# Designing a minibinder against ribosomal protein uS5

One phenylalanine stood out at this site, the only aromatic residue among small aliphatic, polar and charged side chains. It belonged to the target, uS5, a protein of the bacterial small ribosomal subunit. All structures and changes in binding described here were computed by a model that assessed predicted interfaces, and none was measured.

The target sequence: MEEKKEFKKDQKRKDNKKPFKKAPTKTLDEIIVETKAVVKVTKGGRQRRFQAVVLVGDKKGLVGLGTGKAAEVSEAVKKARQDANKNVVRIPIIDGRTIPHEVVGIKGATRVIIKPAKEGTGLIAGGAVRSVLEIAGYRDITSKSLGSRKKINVARATISALQSLKTAEQVAEARGKSVEEILG

The starting minibinder, 70 residues long: DEQTFTFDLEATKALIYLQEQLNGRDDNEKFDILKEFAAENPELFERMFEFFVANDPEFAAAFERFRREQ

The predicted pose of the binder on its target:
Amino acid sequence: MEEKKEFKKDQKRKDNKKPFKKAPTKTLDEIIVETKAVVKVTKGGRQRRFQAVVLVGDKKGLVGLGTGKAAEVSEAVKKARQDANKNVVRIPIIDGRTIPHEVVGIKGATRVIIKPAKEGTGLIAGGAVRSVLEIAGYRDITSKSLGSRKKINVARATISALQSLKTAEQVAEARGKSVEEILG
Amino acid sequence: DEQTFTFDLEATKALIYLQEQLNGRDDNEKFDILKEFAAENPELFERMFEFFVANDPEFAAAFERFRREQ
Repeated sequence: MEEKKEFKKDQKRKDNKKPFKKAPTKTLDEIIVETKAVVKVTKGGRQRRFQAVVLVGDKKGLVGLGTGKAAEVSEAVKKARQDANKNVVRIPIIDGRTIPHEVVGIKGATRVIIKPAKEGTGLIAGGAVRSVLEIAGYRDITSKSLGSRKKINVARATISALQSLKTAEQVAEARGKSVEEILG
Repeated sequence: DEQTFTFDLEATKALIYLQEQLNGRDDNEKFDILKEFAAENPELFERMFEFFVANDPEFAAAFERFRREQ
């Protein structure tokens, strides 16, 4: 139930401030990764559709990737946003800035390598890798993208890598199960 | 018989903007809007030119007339 989501699109002389900057708890930031148009000649004429790839995230460990198709570009982006919101995952952020260990993500012919970095390094990443890392909330990561540079596959490989990260908490839990099995 | 065009973020924003500006316009208004866009964004327009031609054959004809009049 929305409590304070309604905002006045009001250009009154007294309201030139930013009244709705901090309200939504479920509204995620958005980055458009790419858009494609496909124009096809058919027996009945010409067909056009747009495809959009969108990332969403909260810069606090949530990231989602979505796609959408429509006859108009704005509708394709809207569908991609909705799809991305359904696919949100939580990924670990260490010390509010980086990842716990080096990982590799693979999607099709794309390979993405991401490594933790020291405070102050910044994001050493380009293209879709950088978009994923930024919207997820990372600040200090090095990366390398190899193989196909198709942006959707690069983004998918990056998220796949991030989903495979294991925190110290997850490692301890796995060992606890192994210890209990040995004792039991 | 199928052409695919890929747009970066800048071009995507331009597509969204143009979709809103061209909606409901007649051909003369559409051409005027596209001329203004091209004048203000010449490099971006050049990157998108092949899509504009593929999307609307009448655009190609109108643009050729415009170029001749320069």

That phenylalanine was the target's F50. In the starting model, the binder's N-terminal strand paired with a target strand running from T35 to V41. The binder's first helix lay against the target's I32 and the region around V73, while its third helix faced the target's R46, R48 and F50. Each trial made substitutions in the baseline, the best binder up to that point.

## 1. Positions 3 and 7

The first trial changed Q to P at position 3 and F to H at position 7, and the variant was expected to be a much weaker binder.

Both residues sat in the binder's strand. Q3 had made a backbone hydrogen bond with the target's V39, while F7 had made one with the target's T35 and packed against T35, K36 and A37. The variant had no reliable bound structure. Proline lacks an amide hydrogen and suits strands poorly, and histidine is more polar than phenylalanine, so either could have been responsible.

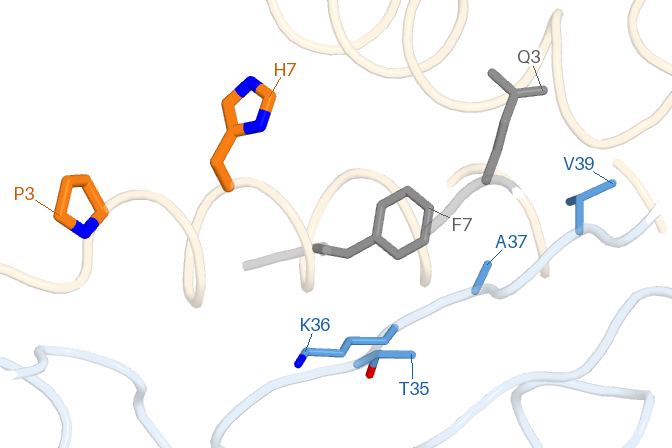
Q to P at position 3 and F to H at position 7, laid onto the earlier pose, with old side chains gray, new ones orange and the target's T35, K36, A37 and V39 blue. Only one of the repeated predictions is pictured each time, with dashes for its possible hydrogen bonds; a bond that most other predictions lack is treated as absent in the text.

## 2. Positions 5 and 51

With F to Q at position 5 and F to R at position 51, the design scored far below the baseline.

The binder's F5 had paired its backbone with the target's A37 and rested on V39. From the third helix, the binder's F51 had covered the target's A37, V39, R48 and F50. The model could no longer place the binder with confidence. Polar replacements probably suited this largely hydrophobic patch poorly, and the new arginine may also have been repelled by the target's R48.

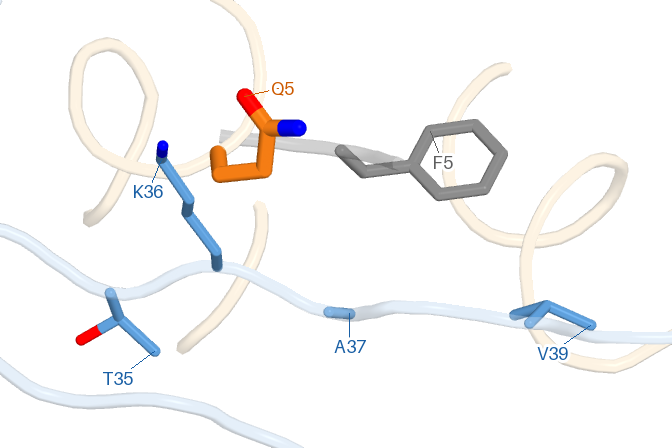
F to Q at position 5, laid onto the earlier pose beside the target's T35, K36, A37 and V39.

## 3. Positions 19 and 57

Next came Q to F at position 19 and P to D at position 57, which together were expected to reduce affinity.

In the binder's first helix, Q19 had touched the target's E72 and hydrogen-bonded to the backbone of V73 and S74, as well as to the S74 side chain. F19 lay against the target's R48 and F50 instead. In the fourth helix, D57 replaced proline's packing on the target's R46 with a salt bridge, and the binder's F7 lost touch with the target's K36. The new contacts apparently did not make up for the lost ones.

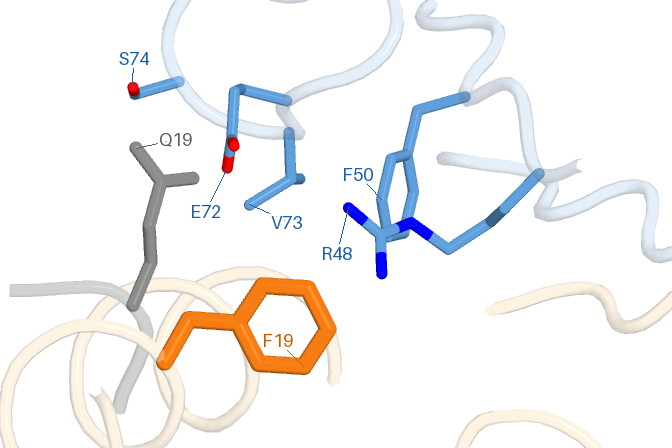
Q to F at position 19, with the target's R48, F50, E72, V73 and S74.

## 4. Positions 7 and 15

Changing F to L at position 7 and L to G at position 15 was expected to give a far weaker binder.

The binder's F7 had lain along the target's T35 to A37, and its L15, in the first helix, against the target's V73. No trustworthy complex emerged. Leucine kept position 7 hydrophobic but gave up the flat ring, while glycine removed a side chain and may have loosened the helix.

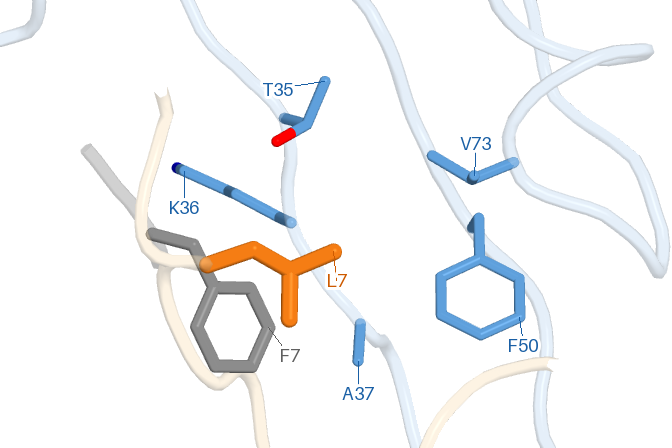
F to L at position 7, with the target's T35, K36, A37, F50 and V73.

## 5. Positions 2 and 16

This trial combined E to R at position 2 with I to V at position 16, and it scored well below the baseline.

The binder's E2, in the strand, had packed on the target's V38 and K40, whereas R2 kept only V38. In the first helix, V16 retained isoleucine's contact with the target's V73 and added S74. The binder's F7 slipped off the target's K36. A positive charge near that lysine-bearing strand may have been unfavorable, but these modest shifts did not explain so large a drop.

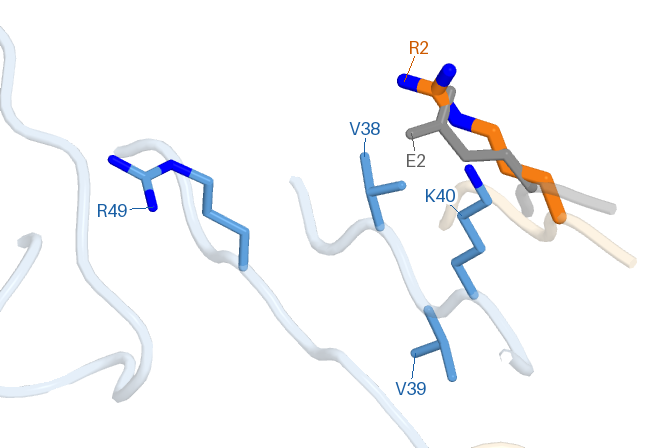
E to R at position 2, with the target's V38, V39, K40 and R49.

## 6. Positions 1 and 4

D to E at position 1 and T to E at position 4 left the expected affinity essentially unchanged, so neither was kept.

The binder's first residue still made its backbone hydrogen bond with the target's V41, an interaction that needs no particular side chain. In the strand, E4 rested on the target's K36 as threonine had, without forming a salt bridge.

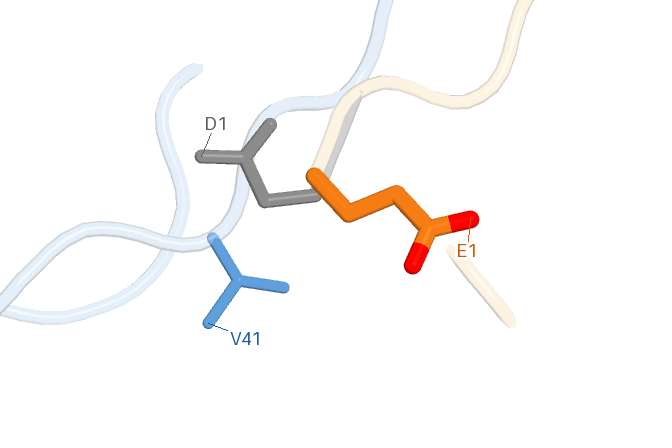
D to E at position 1, beside the target's V41.

## 7. Positions 32 and 55

The pairing of D to E at position 32 with N to D at position 55 was expected to enhance affinity, and both substitutions entered the baseline.

The binder's residue 32, in the second helix, had no lasting target contact in either form. In the third helix, N55 had hydrogen-bonded to the target's R48, and D55 made a salt bridge there with a side chain of nearly the same shape. Meanwhile, the binder's E2 lost contact with the target's K40. The charge pair was the likelier source of the gain, although it was not tested alone.

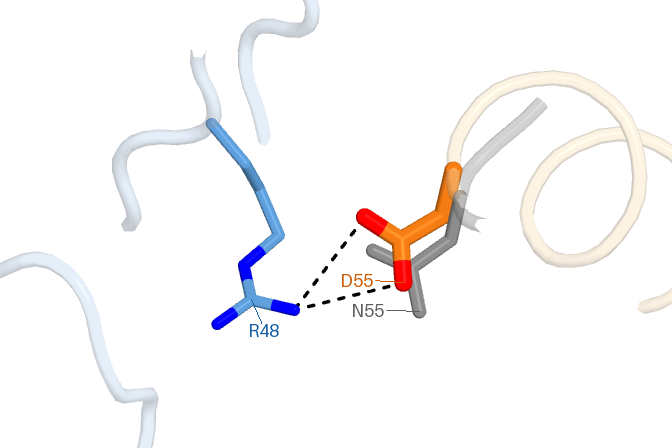
N to D at position 55 beside the target's R48, with the old binder laid onto the new pose.

## 8. Positions 19 and 56

Q to F at position 19 returned, now with D to S at position 56, and the variant scored far below the new baseline.

The binder's Q19 had been hydrogen-bonded to the target's V73 and S74, while D56, in a loop, had no persistent target contact. This time the binding mode was uncertain. Since F19 had allowed a defined complex in trial 3, losing those bonds was probably not the whole story. D56 may have helped to shape the binder itself.

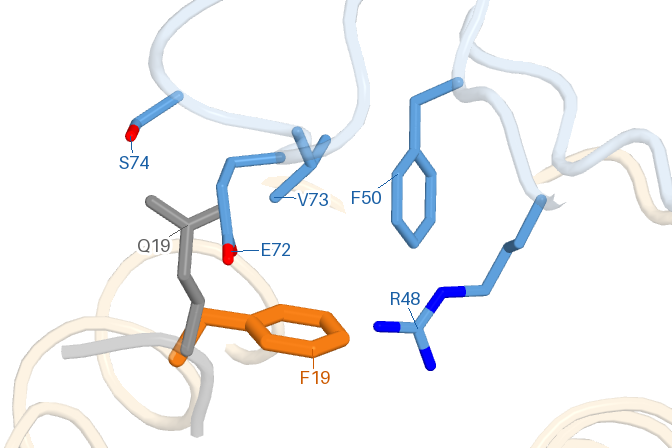
Q to F at position 19, shown with the target's R48, F50, E72, V73 and S74.

## 9. Positions 5 and 55

Two histidines, from F to H at position 5 and D to H at position 55, were expected to reduce affinity sharply.

The binder's F5 had covered the target's V39, and its D55 had paired with the target's R48. The model found no dependable arrangement for the variant. Histidine offered neither a strongly hydrophobic ring nor a negative charge, so both contacts may have suffered.

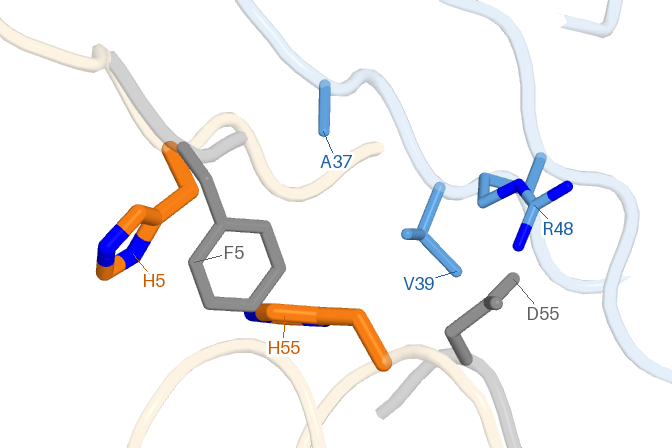
F to H at position 5 and D to H at position 55, with the target's A37, V39 and R48.

## 10. Positions 7 and 19

A much weaker binder was expected from F to Y at position 7 together with Q to M at position 19.

In the baseline, the binder's F7 packed on the target's K36 and A37, and its Q19 bonded to the target's V73 and S74. The variant could not be docked convincingly. Tyrosine's hydroxyl may have been hard to accommodate, and methionine could not reproduce the amide's hydrogen bonds.

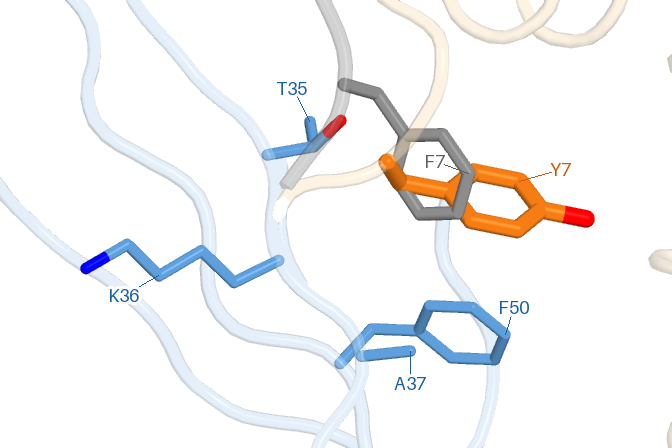
F to Y at position 7, with the target's T35, K36, A37 and F50.

## 11. Positions 1 and 6

With D to Q at position 1 and T to I at position 6, the design scored about level with the baseline, which stayed in place.

The binder's Q1 preserved the backbone bond to the target's V41. In the strand, I6 leaned on the target's E34, where threonine had touched K36, and the binder's Q19 lost its bond to the backbone of the target's S74. Both substituted positions appeared tolerant.

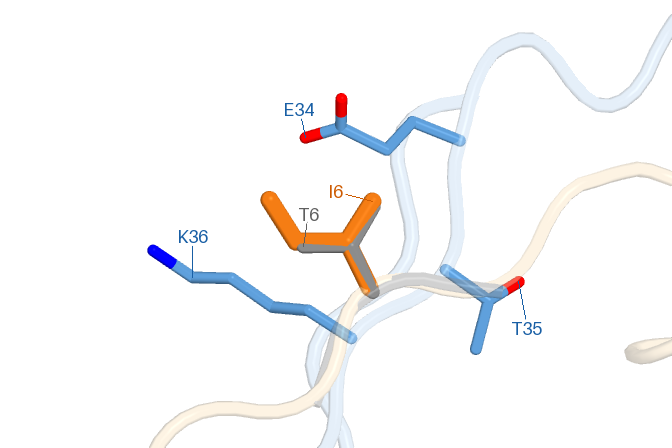
T to I at position 6, with the target's E34, T35 and K36.

## 12. Positions 2 and 57

E to M at position 2 and P to E at position 57 produced what was expected to be a weaker binder.

The binder's M2 kept contact with the target's V38 and reached K40. E57 packed on the target's R46, as proline had, and added a salt bridge, while the binder's Q19 lost its bond to the backbone of the target's S74. These contacts did not account for the decline. Proline may have helped to set the start of the fourth helix.

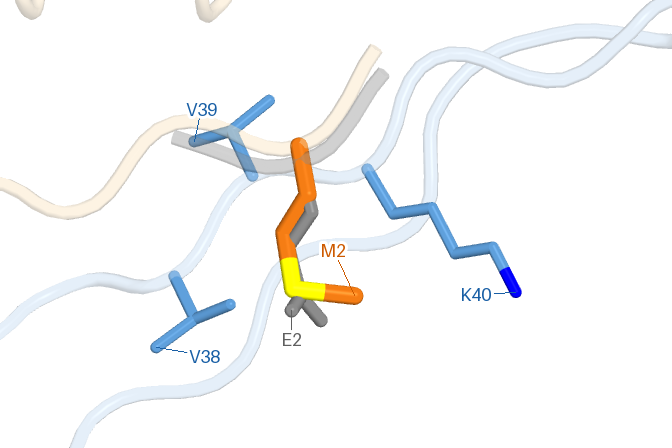
E to M at position 2, with the target's V38, V39 and K40.

## 13. Positions 19 and 25

The variant carrying Q to Y at position 19 and R to Q at position 25 scored below the baseline.

The binder's Y19 lay on the target's R48, giving up glutamine's contacts with the target's E72, V73 and S74. Binder residue 25, in a loop, had no stable target contact before or after. As with phenylalanine, the ring had left the polar site, which plausibly contributed to the loss.

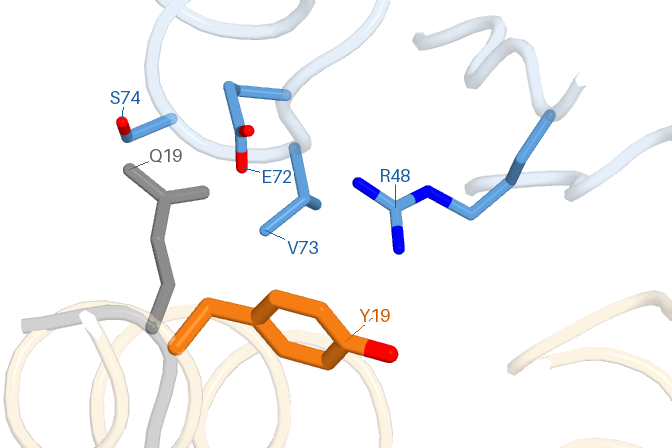
Q to Y at position 19, with the target's R48, E72, V73 and S74.

## 14. Positions 6 and 19

T to Y at position 6 and Q to R at position 19 were expected to make little difference to affinity, and the baseline was retained.

The binder's Y6 spanned the target's E34 and K36. R19 gave up glutamine's hydrogen bonds but formed a salt bridge with the target's E72 and packed on V73, while coming close to the like charge of R48. The binder's L15 also gained contact with the target's F50. Gains and costs may have cancelled.

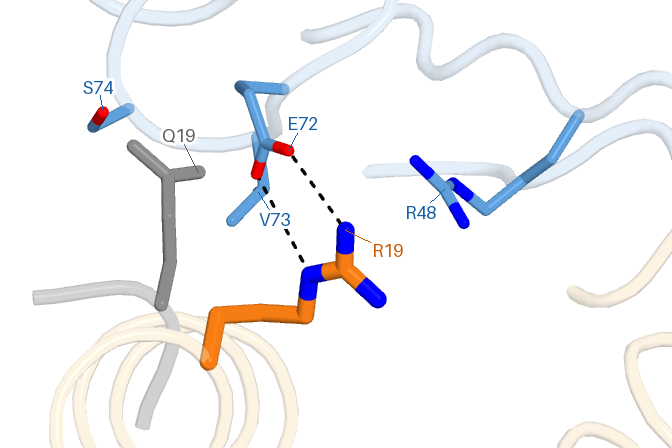
Q to R at position 19, with the target's R48, E72, V73 and S74.

## 15. Positions 1 and 9

D to E at position 1, this time with L to G at position 9, was expected to make a stronger binder, and both were carried forward.

The binder's E1 kept the backbone bond to the target's V41. In the first helix, L9 had packed on the target's I32, whereas G9 only grazed I32 and V33, and the binder's K13 now met I32. The binder's F7 lost its packing on the target's K36 and A37, and Q19 lost its bond to the target's V73 backbone.

E1 had been part of a neutral pair in trial 6, which hinted at glycine without isolating it. Perhaps the helix settled differently, but the contacts offered no clear reason for the gain.

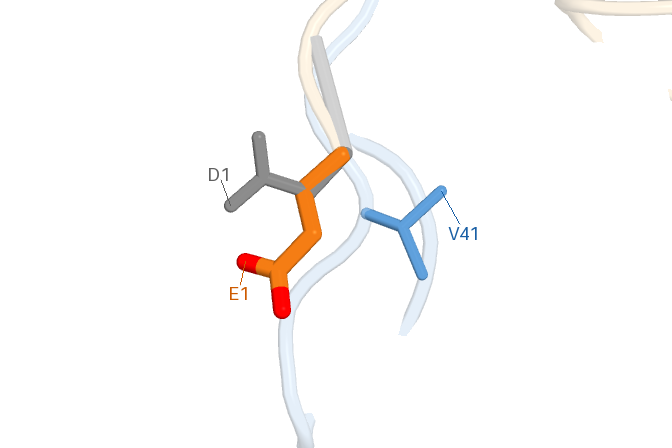
D to E at position 1, next to the target's V41.

## 16. Positions 54 and 57

A to S at position 54 and P to R at position 57 were expected to reduce affinity greatly.

In the binder's third helix, A54 had only brushed the target's V39 and R46, and S54 made a backbone hydrogen bond to R46. Neither P57 nor R57 held a target contact, and the binder's L15 gained packing on the target's F50 and V73. The contacts left the drop unexplained, although losing proline or adding positive charge to a binder facing target arginines could have mattered.

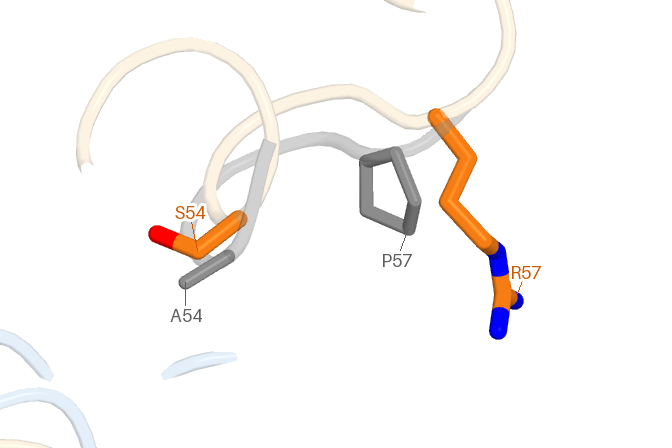
A to S at position 54 and P to R at position 57, with the old binder laid onto the new pose and no target residue near enough to draw.

## What the predictions favored

The best design came from trial 15. It carried E1, G9, E32 and D55, had a confidently modelled interface, and was expected to be a much stronger binder than the starting design.

Its sequence: EEQTFTFDGEATKALIYLQEQLNGRDDNEKFEILKEFAAENPELFERMFEFFVADDPEFAAAFERFRREQ

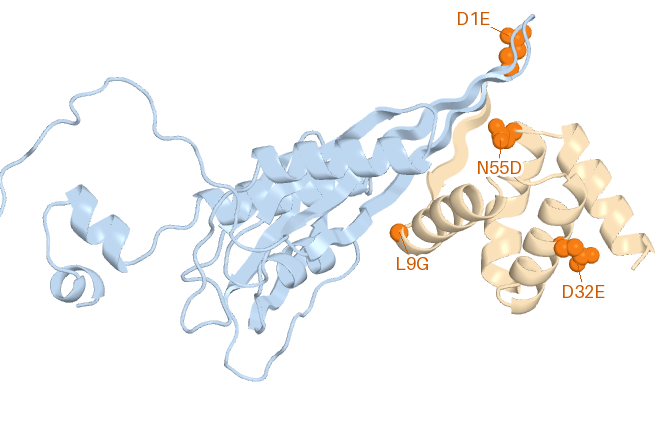
The final complex, with the target pale blue, the binder pale orange and the side chains that differ from the start as orange spheres.

The predictions favored a binder whose residues 1, 3, 5 and 7 paired through their backbones with the target's V41, V39, A37 and T35. They favored phenylalanine at binder positions 5 and 51, over the patch formed by the target's A37, V39 and F50, and also at position 7. Every variant that replaced one of these rings lost a well-defined complex, though each carried a second substitution. Binder positions 1, 4 and 6 accepted the changes tried.

Along the binder's first helix, the best model placed T12 and K13 against the target's I32, with T12 also hydrogen-bonded to T35, and a hydrophobic I16 against the target's V73 and V77. Binder position 19 did best with a polar side chain able to reach the target's E72 or S74, and position 55 with an aspartate facing the target's R48.

The choices to avoid, as far as paired substitutions could show, were proline in the binder's strand, replacement of those phenylalanines, an aromatic ring or methionine at position 19, and loss of the binder's P57, even in exchange for a salt bridge with the target's R46.